Fitting an antibody to an acidic helical surface

How does a protein grip a helix crowded with carboxylates, which are already well served by water? That was the problem posed by this site on the putative Se/S carrier protein-like domain-containing protein from Clostridia.

The target sequence was: MEKIQHYVLFPNHDNGMRLYNELKKLGVWAVIAPTPRSASKCCGISLMIKEEDIEAVQDCVSEHGIEILKIAAVEKDLNPHRDRYC

The starting antibody Fv was: VH: EVQLVESGGGLVQPGGSLRLSCAASGFDFDKVRMNWVRQAPGKGLEWVSWISRSGEPTYYADSVKGRFTISRDNAKNSLSLQMNSLRDEDTAVYYCARKGYIYGRTALDVWGQGTTVTVSS VL: DIQMTQSPSSVSASVGDRVTITCRASQGILRLLAWYQQKPGKAPKFLIYAKRPSSSGVPSRFSGSGSGTDFTLTISSLQPEDFATYYCLQTLNPKYTFGGGTKVEIK

Predicted structure:
């Protein structure tokens, strides 16, 4: 089974922290993570989110005017060899 | 019991103004995003605008931006659409619709019955 | 801006037929799409989400599928009350956009 991991990408750290804090208030799972290299050539942080929460996350982004680059879908590597992240 | 009722439609000349209202009942109005959607005679649905729970941010379709202003009064459970510089193409039935509650709802889950705006010379 | 292309624009079918309606987004919208039903002279009504039927108030014959750019609404066995126009709506972009609609007519 191939599993897809979703990441929210940001133009800067402040928007990432704004979204993280708002999702925490809502009880929506999100984990601060290094941006996967396959999702962006820019190094930085992202938020890992669950697929079932995409709607809640996008609603939160829109409702609070938070700036994001995109929500990226990344195929998980179940046997990581190295350097999948920045 | 959840209900949205639009009012304020009517006949207006091009260049005129009109203000639509939407009265909400049966839910926590201040906890939901509100939308206006219109439908010209014989045509499909066109999203017009939405307003966040607190009143900012707001978003508009390009066809109405700069002419229409969406607003809400959470104390009165009321949504409004101020329409200025009206054109023939603004003729439509105007619906208010709520976006579903939090927790990932992407749908306009409750709609009013609409109010008709006719812009005619 | 995200354009939604809905097809077919109309379909004529018999009771019991399987009807399939598609929406295609001009760019990926993940699963942020919902379907609406509108009967003549009535306000639109939310029908189902893109990924799975979620409401106990929607007959089981309605199902939604798809993710990314290609989405499908299926009516597995058309009933007389399903005569209506169906619309998809994307909400990934804050400027929401509807598909052009699909009119389902019963022969």
């Amino acid at each position: 089974m191939e599993k897809i991991q979703h990441y929210v990408l940001f133009p800067n750290h402040d928007n990432g922290m704004r979204l993280y804090n708002e999702l925490k208030k809502l009880g929506v799972w999100a984990v601060i993570a290094p941006t996967p290299r396959s999702a962006s050539k820019c190094c930085g942080i992202s938020l890992m989110i669950k697929e079932e929460d995409i709607e809640a996350v996008q609603d939160c982004v829109s409702e609070h005017g938070i700036e994001i680059l995109k929500i990226a879908a990344v195929e998980k590597d179940l046997n990581p060899h190295r350097d999948r992240y920045c | 019991e959840v209900q949205l009722v639009e009012s304020g439609g009517g006949l207006v000349q091009p260049g005129g103004s009109l203000r639509l209202s939407c009265a909400a009942s049966g839910f926590d109005f201040d906890k939901v995003r509100m939308n206006w959607v219109r439908q010209a005679p014989g045509k499909g649905l066109e999203w017009v605008s939405w307003i966040s729970r607190s009143g900012e941010p707001t978003y508009y379709a390009d066809s109405v931006k700069g002419r229409f202003t969406i607003s809400r009064d959470n104390a009165k459970n009321s949504l409004s659409l101020q329409m200025n510089s009206l054109r023939d193409e603004d003729t439509a039935v105007y619906y208010c619709a709520r976006k579903g509650y939090i927790y990932g709802r992407t749908a306009l889950d409750v709609w009013g019955q609409g109010t008709t705006v006719t812009v005619s010379s | 801006d995200i354009q939604m292309t809905q097809s077919p624009s109309s379909v004529s079918a018999s009771v019991g037929d399987r009807v399939t309606i598609t929406c295609r987004a001009s760019q990926g919208i993940l699963r942020l799409l919902a379907w609406y039903q509108q009967k003549p002279g009535k306000a639109p009504k939310f029908l189902i989400y893109a990924k799975r039927p979620s409401s106990s108030g929607v007959p089981s014959r309605f199902s939604g599928s798809g993710s990314g750019t290609d989405f499908t609404l299926t009516i597995s066995s058309l009933q007389p009350e399903d005569f209506a126009t169906y619309y998809c709506l994307q909400t990934l972009n804050p400027k929401y956009t509807f598909g052009g609609g699909t009119k389902v007519e019963i022969k």

Every structure and binding outcome here was computed, and nothing was measured. Numbering is sequential along each chain, with antibody residues marked heavy or light.

At the start, heavy R33, R53 and K99 formed salt bridges to the target's D59 and E63 patch. Light L30 lay against target I54 and I71, while light L32 and L92 met target Q58.

The first variant combined heavy S52N with light R31S and L92F, and was predicted to bind far more weakly than the start. Light R31 had paired with target E55, light L92 had held Q58, and heavy S52 had grazed E63. No reliable pose emerged to show which substitution mattered.

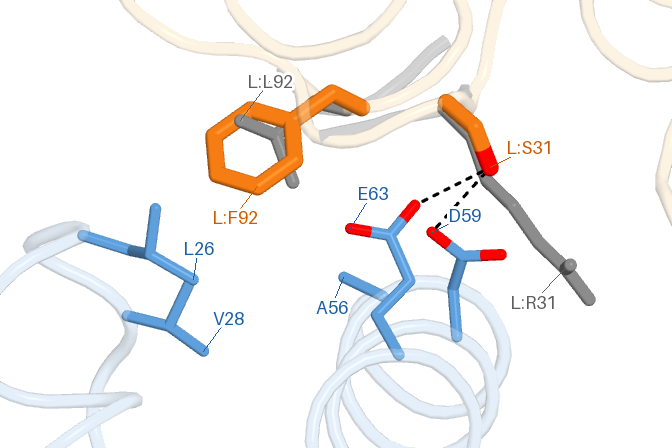
Light R31S and L92F near target D59 and E63, with the old binder overlaid on the new pose, old side chains gray, new ones orange and target residues blue. Throughout, dashed lines are the polar contacts of just the one model drawn; the text counts only contacts that most of the models share.

Heavy P57D with T106N made a much worse binder in the prediction. The proline had rested on target E63 and the threonine on E55. The new pose was uncertain, but an aspartate beside E63 could plausibly have been repelled.

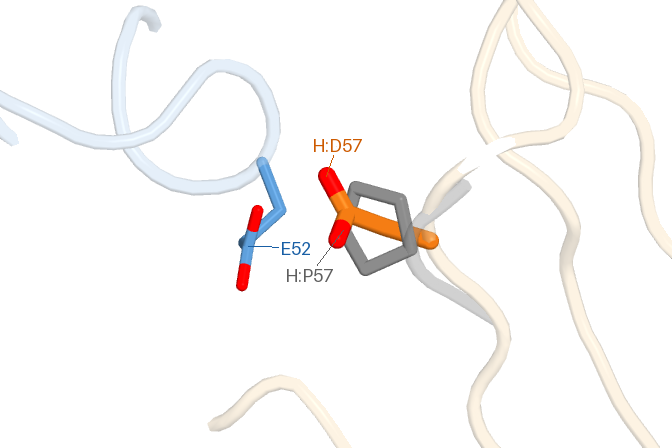
Heavy P57D and target E52, with the old binder overlaid on the new pose.

In the heavy G104K, light R31S variant, the predicted interaction was strengthened. The serine gave up the arginine's bonds to target E51 and E55, and the lysine found no steady partner. Elsewhere, heavy R33 gained a hydrogen bond to target S62, and heavy I102 settled against D59, so the benefit may have been indirect. Both substitutions were kept.

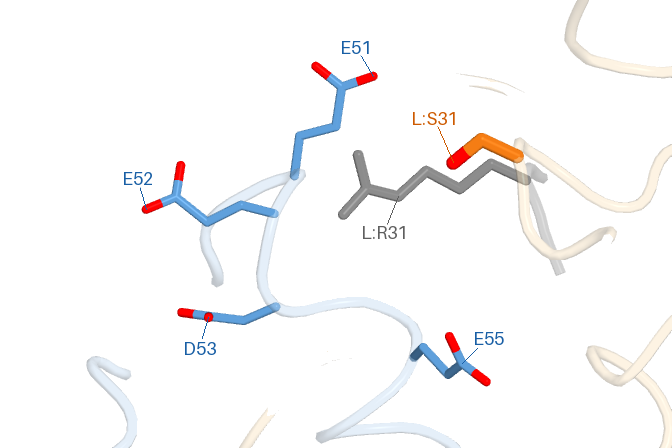
Light R31S beside target E51, E52, D53 and E55.

Next came heavy Y101F and I102Y with light L30F. This binder was predicted to bind more strongly than the best design so far, and replaced it. Light F30 kept the leucine's contacts with target I54 and I71 and also reached H6. Neither new heavy residue made steady contact, and position 102 lost its packing against target L26 and D59. The broader ring at light 30 seemed the likeliest help, though it was not tested alone.

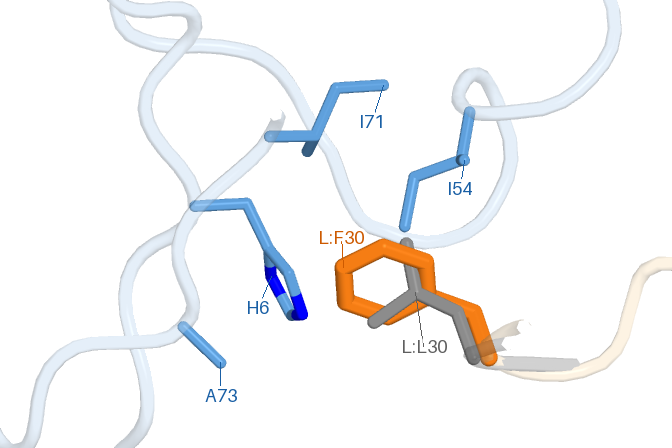
Light L30F beside target H6, I54 and I71.

Heavy R33Y with E56D was, by prediction, a worse binder. The tyrosine lay against target D59 and E63 and hydrogen-bonded to E63, but a neutral ring could not replace the arginine's salt bridges. Heavy R53 also lost some of its hold on E63, while heavy 56 stayed peripheral.

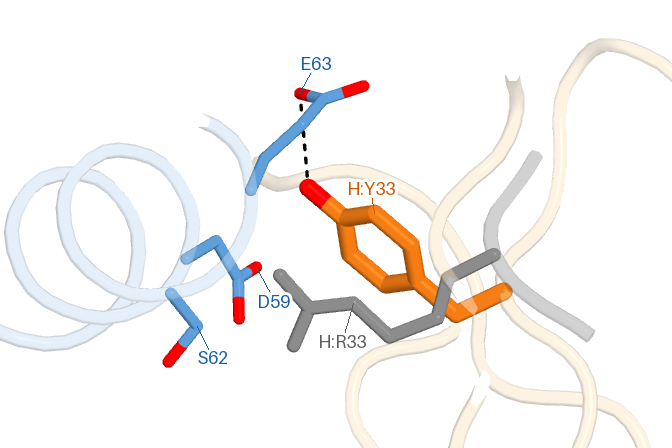
Heavy R33Y beside target D59, S62 and E63.

With heavy P57V and Y102A plus light F30Y, the modelled interaction was weakened. The valine only skimmed target E63 and H64, where proline had packed, and the alanine contributed little contact. Light Y30 kept target I54 but lost H6 and I71, perhaps because its hydroxyl suited that patch poorly.

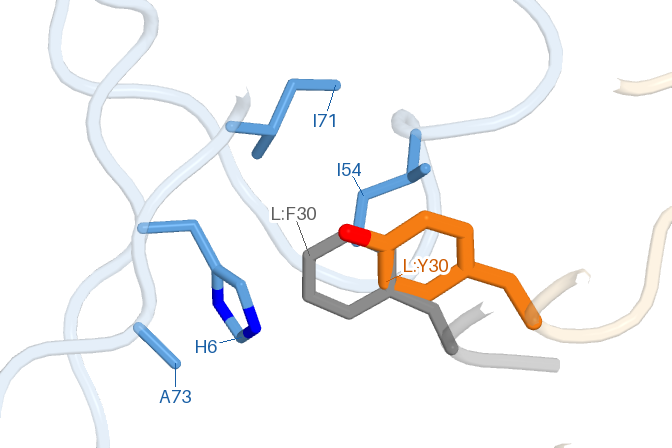
Light F30Y beside target H6, I54 and I71.

Heavy R33A and P57D were evaluated together, and predicted binding fell far below the best design so far. No dependable pose remained. Alanine removed the charge that had paired with target D59 and E63, and aspartate added an acid nearby, probably compounding the loss.

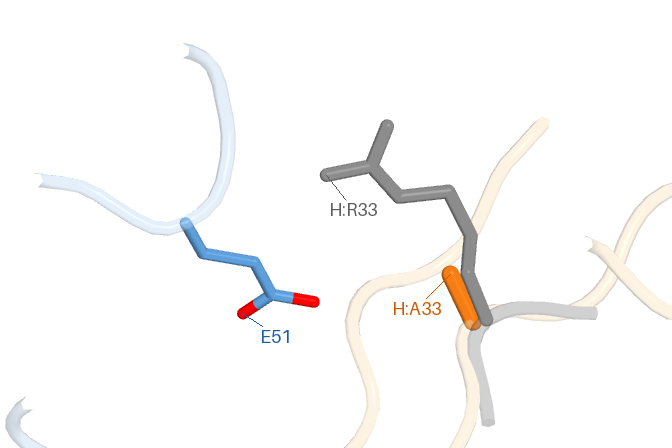
Heavy R33A and target E51, with the old binder overlaid on the new pose.

Heavy Y59S with Y102I was computed to be a roughly neutral change and was not kept. Heavy Y59 had only brushed target S62, so serine had little to lose. The isoleucine regained target D59 and heavy Y103 reached L26, while light L32 let go of Q58.

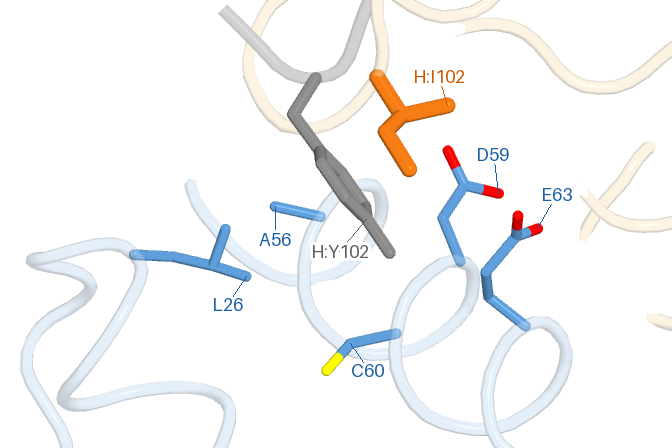
Heavy Y102I beside target L26, A56 and D59.

In the heavy R33G, P57E and Y102D variant, the predicted interaction was greatly weakened. The antibody could not be placed with confidence. Removing the arginine that bridged target D59 and E63 while adding carboxylates presumably left it poorly matched to this acidic face.

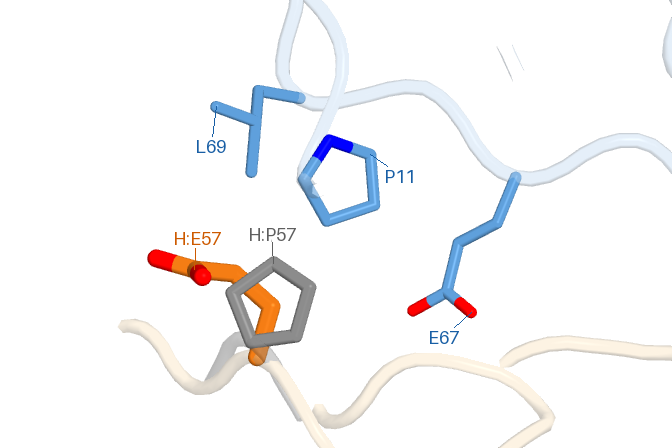
Heavy P57E and target P11, E67 and L69, with the old binder overlaid on the new pose.

Heavy R33Y was then paired with light T91D. This binder was expected to bind far more weakly than the best design so far. The tyrosine again forfeited the salt bridges, and light D91 put a negative charge near target E55, which threonine had only grazed. That repulsion may explain the steeper fall than with the earlier R33Y variant.

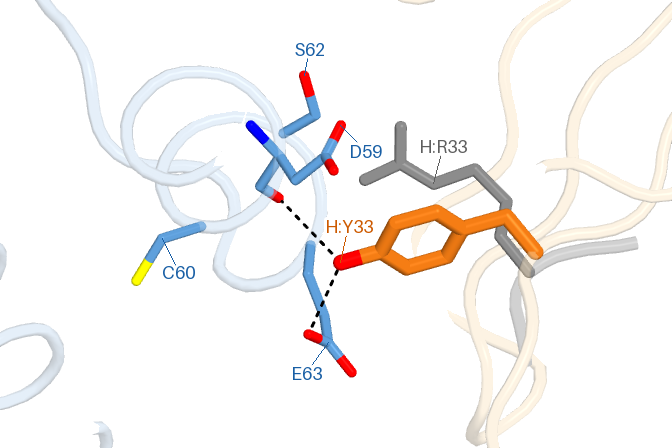
Heavy R33Y beside target D59, C60, S62 and E63.

Light F30M with P94Q gave a worse predicted binder. Methionine held target I54 but not H6 or I71, suggesting that a flexible chain covered the patch less well than a ring. The glutamine lost the proline's faint contact with target Q58 and S62. A new salt bridge from heavy K104 to target D53 evidently did not compensate.

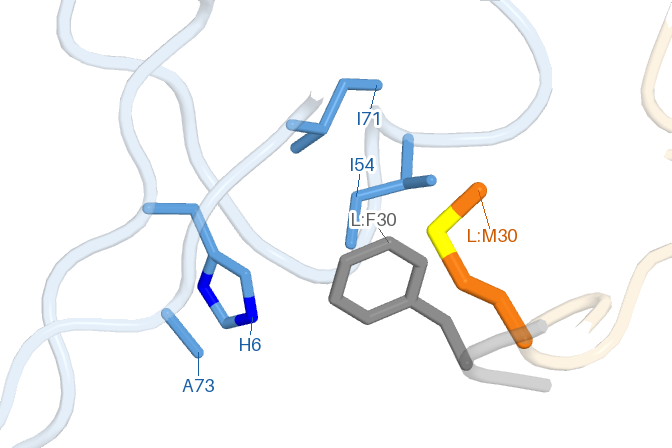
Light F30M beside target H6, I54 and I71.

With heavy V32Y and light F30Y and L32M, the predicted interaction was roughly preserved, and the best design so far stood. Heavy 32 stayed out of contact, light Y30 traded target H6 and I71 for E55, and light M32 lost I54. New hydrogen bonds, from heavy Y59 to target S62 and light S31 to target E55, may have offset those losses.

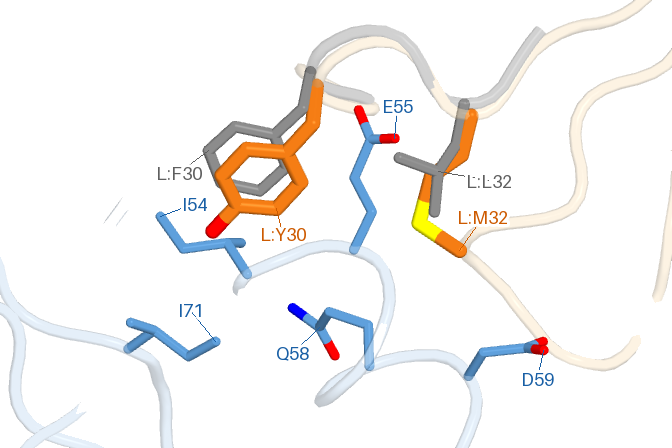
Light F30Y and L32M near target I54, E55 and Q58, with the old binder overlaid on the new pose.

Light F30P and L92Q came next, and the binder was predicted to bind far more weakly. Proline reached only I54 of the target patch. Glutamine hydrogen-bonded to target Q58, but without the leucine's packing or backbone hydrogen bond, so both positions gave up nonpolar contact.

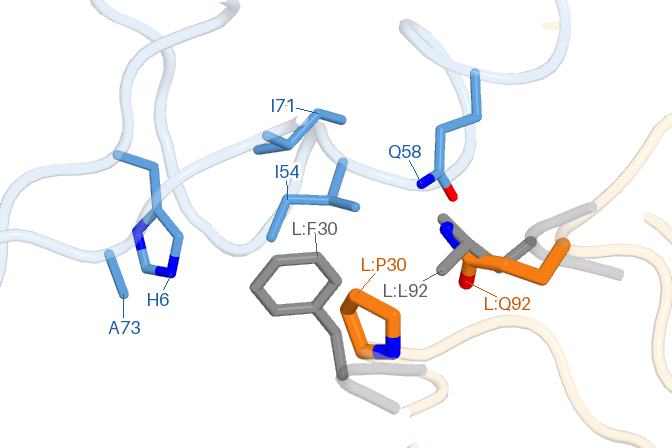
Light F30P and L92Q beside target H6, I54, Q58 and I71.

Heavy S52D with Y59F was modelled as a much worse binder, with no trustworthy pose. Heavy S52 had sat against target E63, an unfavorable neighbor for aspartate. Since heavy 59 had earlier tolerated serine, the new acid was the stronger suspect.

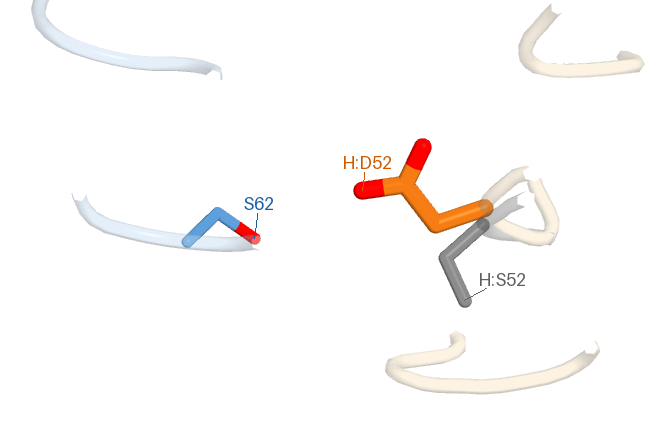
Heavy S52D and target S62, with the old binder overlaid on the new pose.

In the heavy G100A, light L92F variant, the predicted interaction was strengthened, and both substitutions were carried forward. Light F92 kept the packing and backbone hydrogen bond to target Q58. The alanine made no steady contact, but heavy F101 now lay against target E55 and A56, and heavy K104 paired with D53. Alanine may have steadied that loop, although the two substitutions could not be separated.

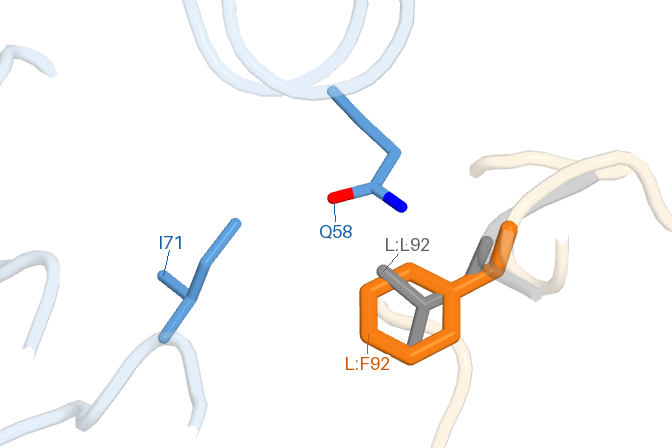
Light L92F beside target Q58 and I71.

Heavy K99Y and F101Y were evaluated with light F30Y. This binder was predicted to bind more weakly than the best design so far. Heavy Y99 reduced a salt bridge with target D59 to a hydrogen bond, and light Y30 again lost H6 and I71. Heavy Y101 kept its packing and added a hydrogen bond to the backbone of target A56, apparently too little in return.

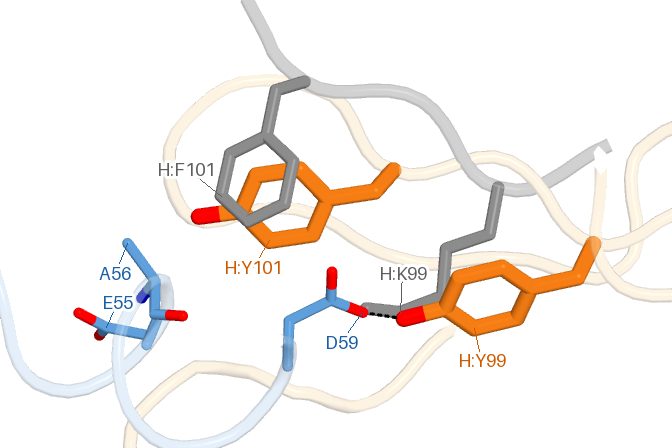
Heavy F101Y and K99Y beside target E55, A56 and D59.

The best design overall carried heavy G100A, Y101F, I102Y and G104K with light L30F, R31S and L92F, and was predicted to bind far better than the start.

Its sequence was: VH: EVQLVESGGGLVQPGGSLRLSCAASGFDFDKVRMNWVRQAPGKGLEWVSWISRSGEPTYYADSVKGRFTISRDNAKNSLSLQMNSLRDEDTAVYYCARKAFYYKRTALDVWGQGTTVTVSS VL: DIQMTQSPSSVSASVGDRVTITCRASQGIFSLLAWYQQKPGKAPKFLIYAKRPSSSGVPSRFSGSGSGTDFTLTISSLQPEDFATYYCLQTFNPKYTFGGGTKVEIK

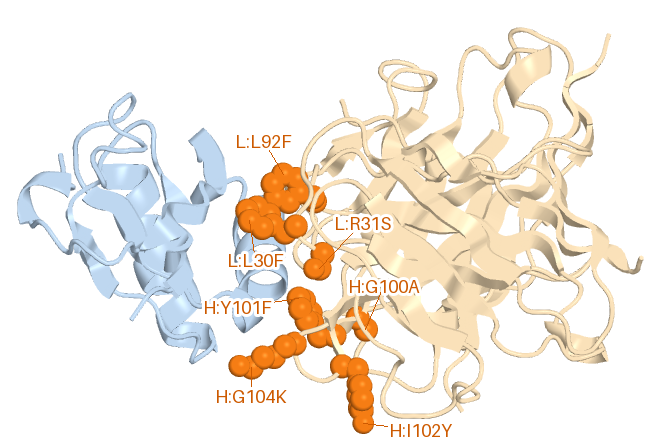
The final complex, with the target pale blue, the binder pale orange and side chains that differ from the start as orange spheres.

So what did this target want? The predictions favored positive side chains facing its acids: heavy R33, R53 and K99 around target D59 and E63, heavy K104 at E52 and D53, and heavy R105 at E55. Around those charges they favored nonpolar packing, with phenylalanine at light 30 across target H6, I54 and I71, leucine or phenylalanine at light 92 on Q58, heavy F101 along the helix, and heavy P57 against E63 and H64.

Because substitutions always came in groups, these preferences remained inferences. The predictions argued against replacing heavy R33 or shrinking light F30, and above all against adding negative charge near the target's acids, as at heavy 52, heavy 57 and light 91.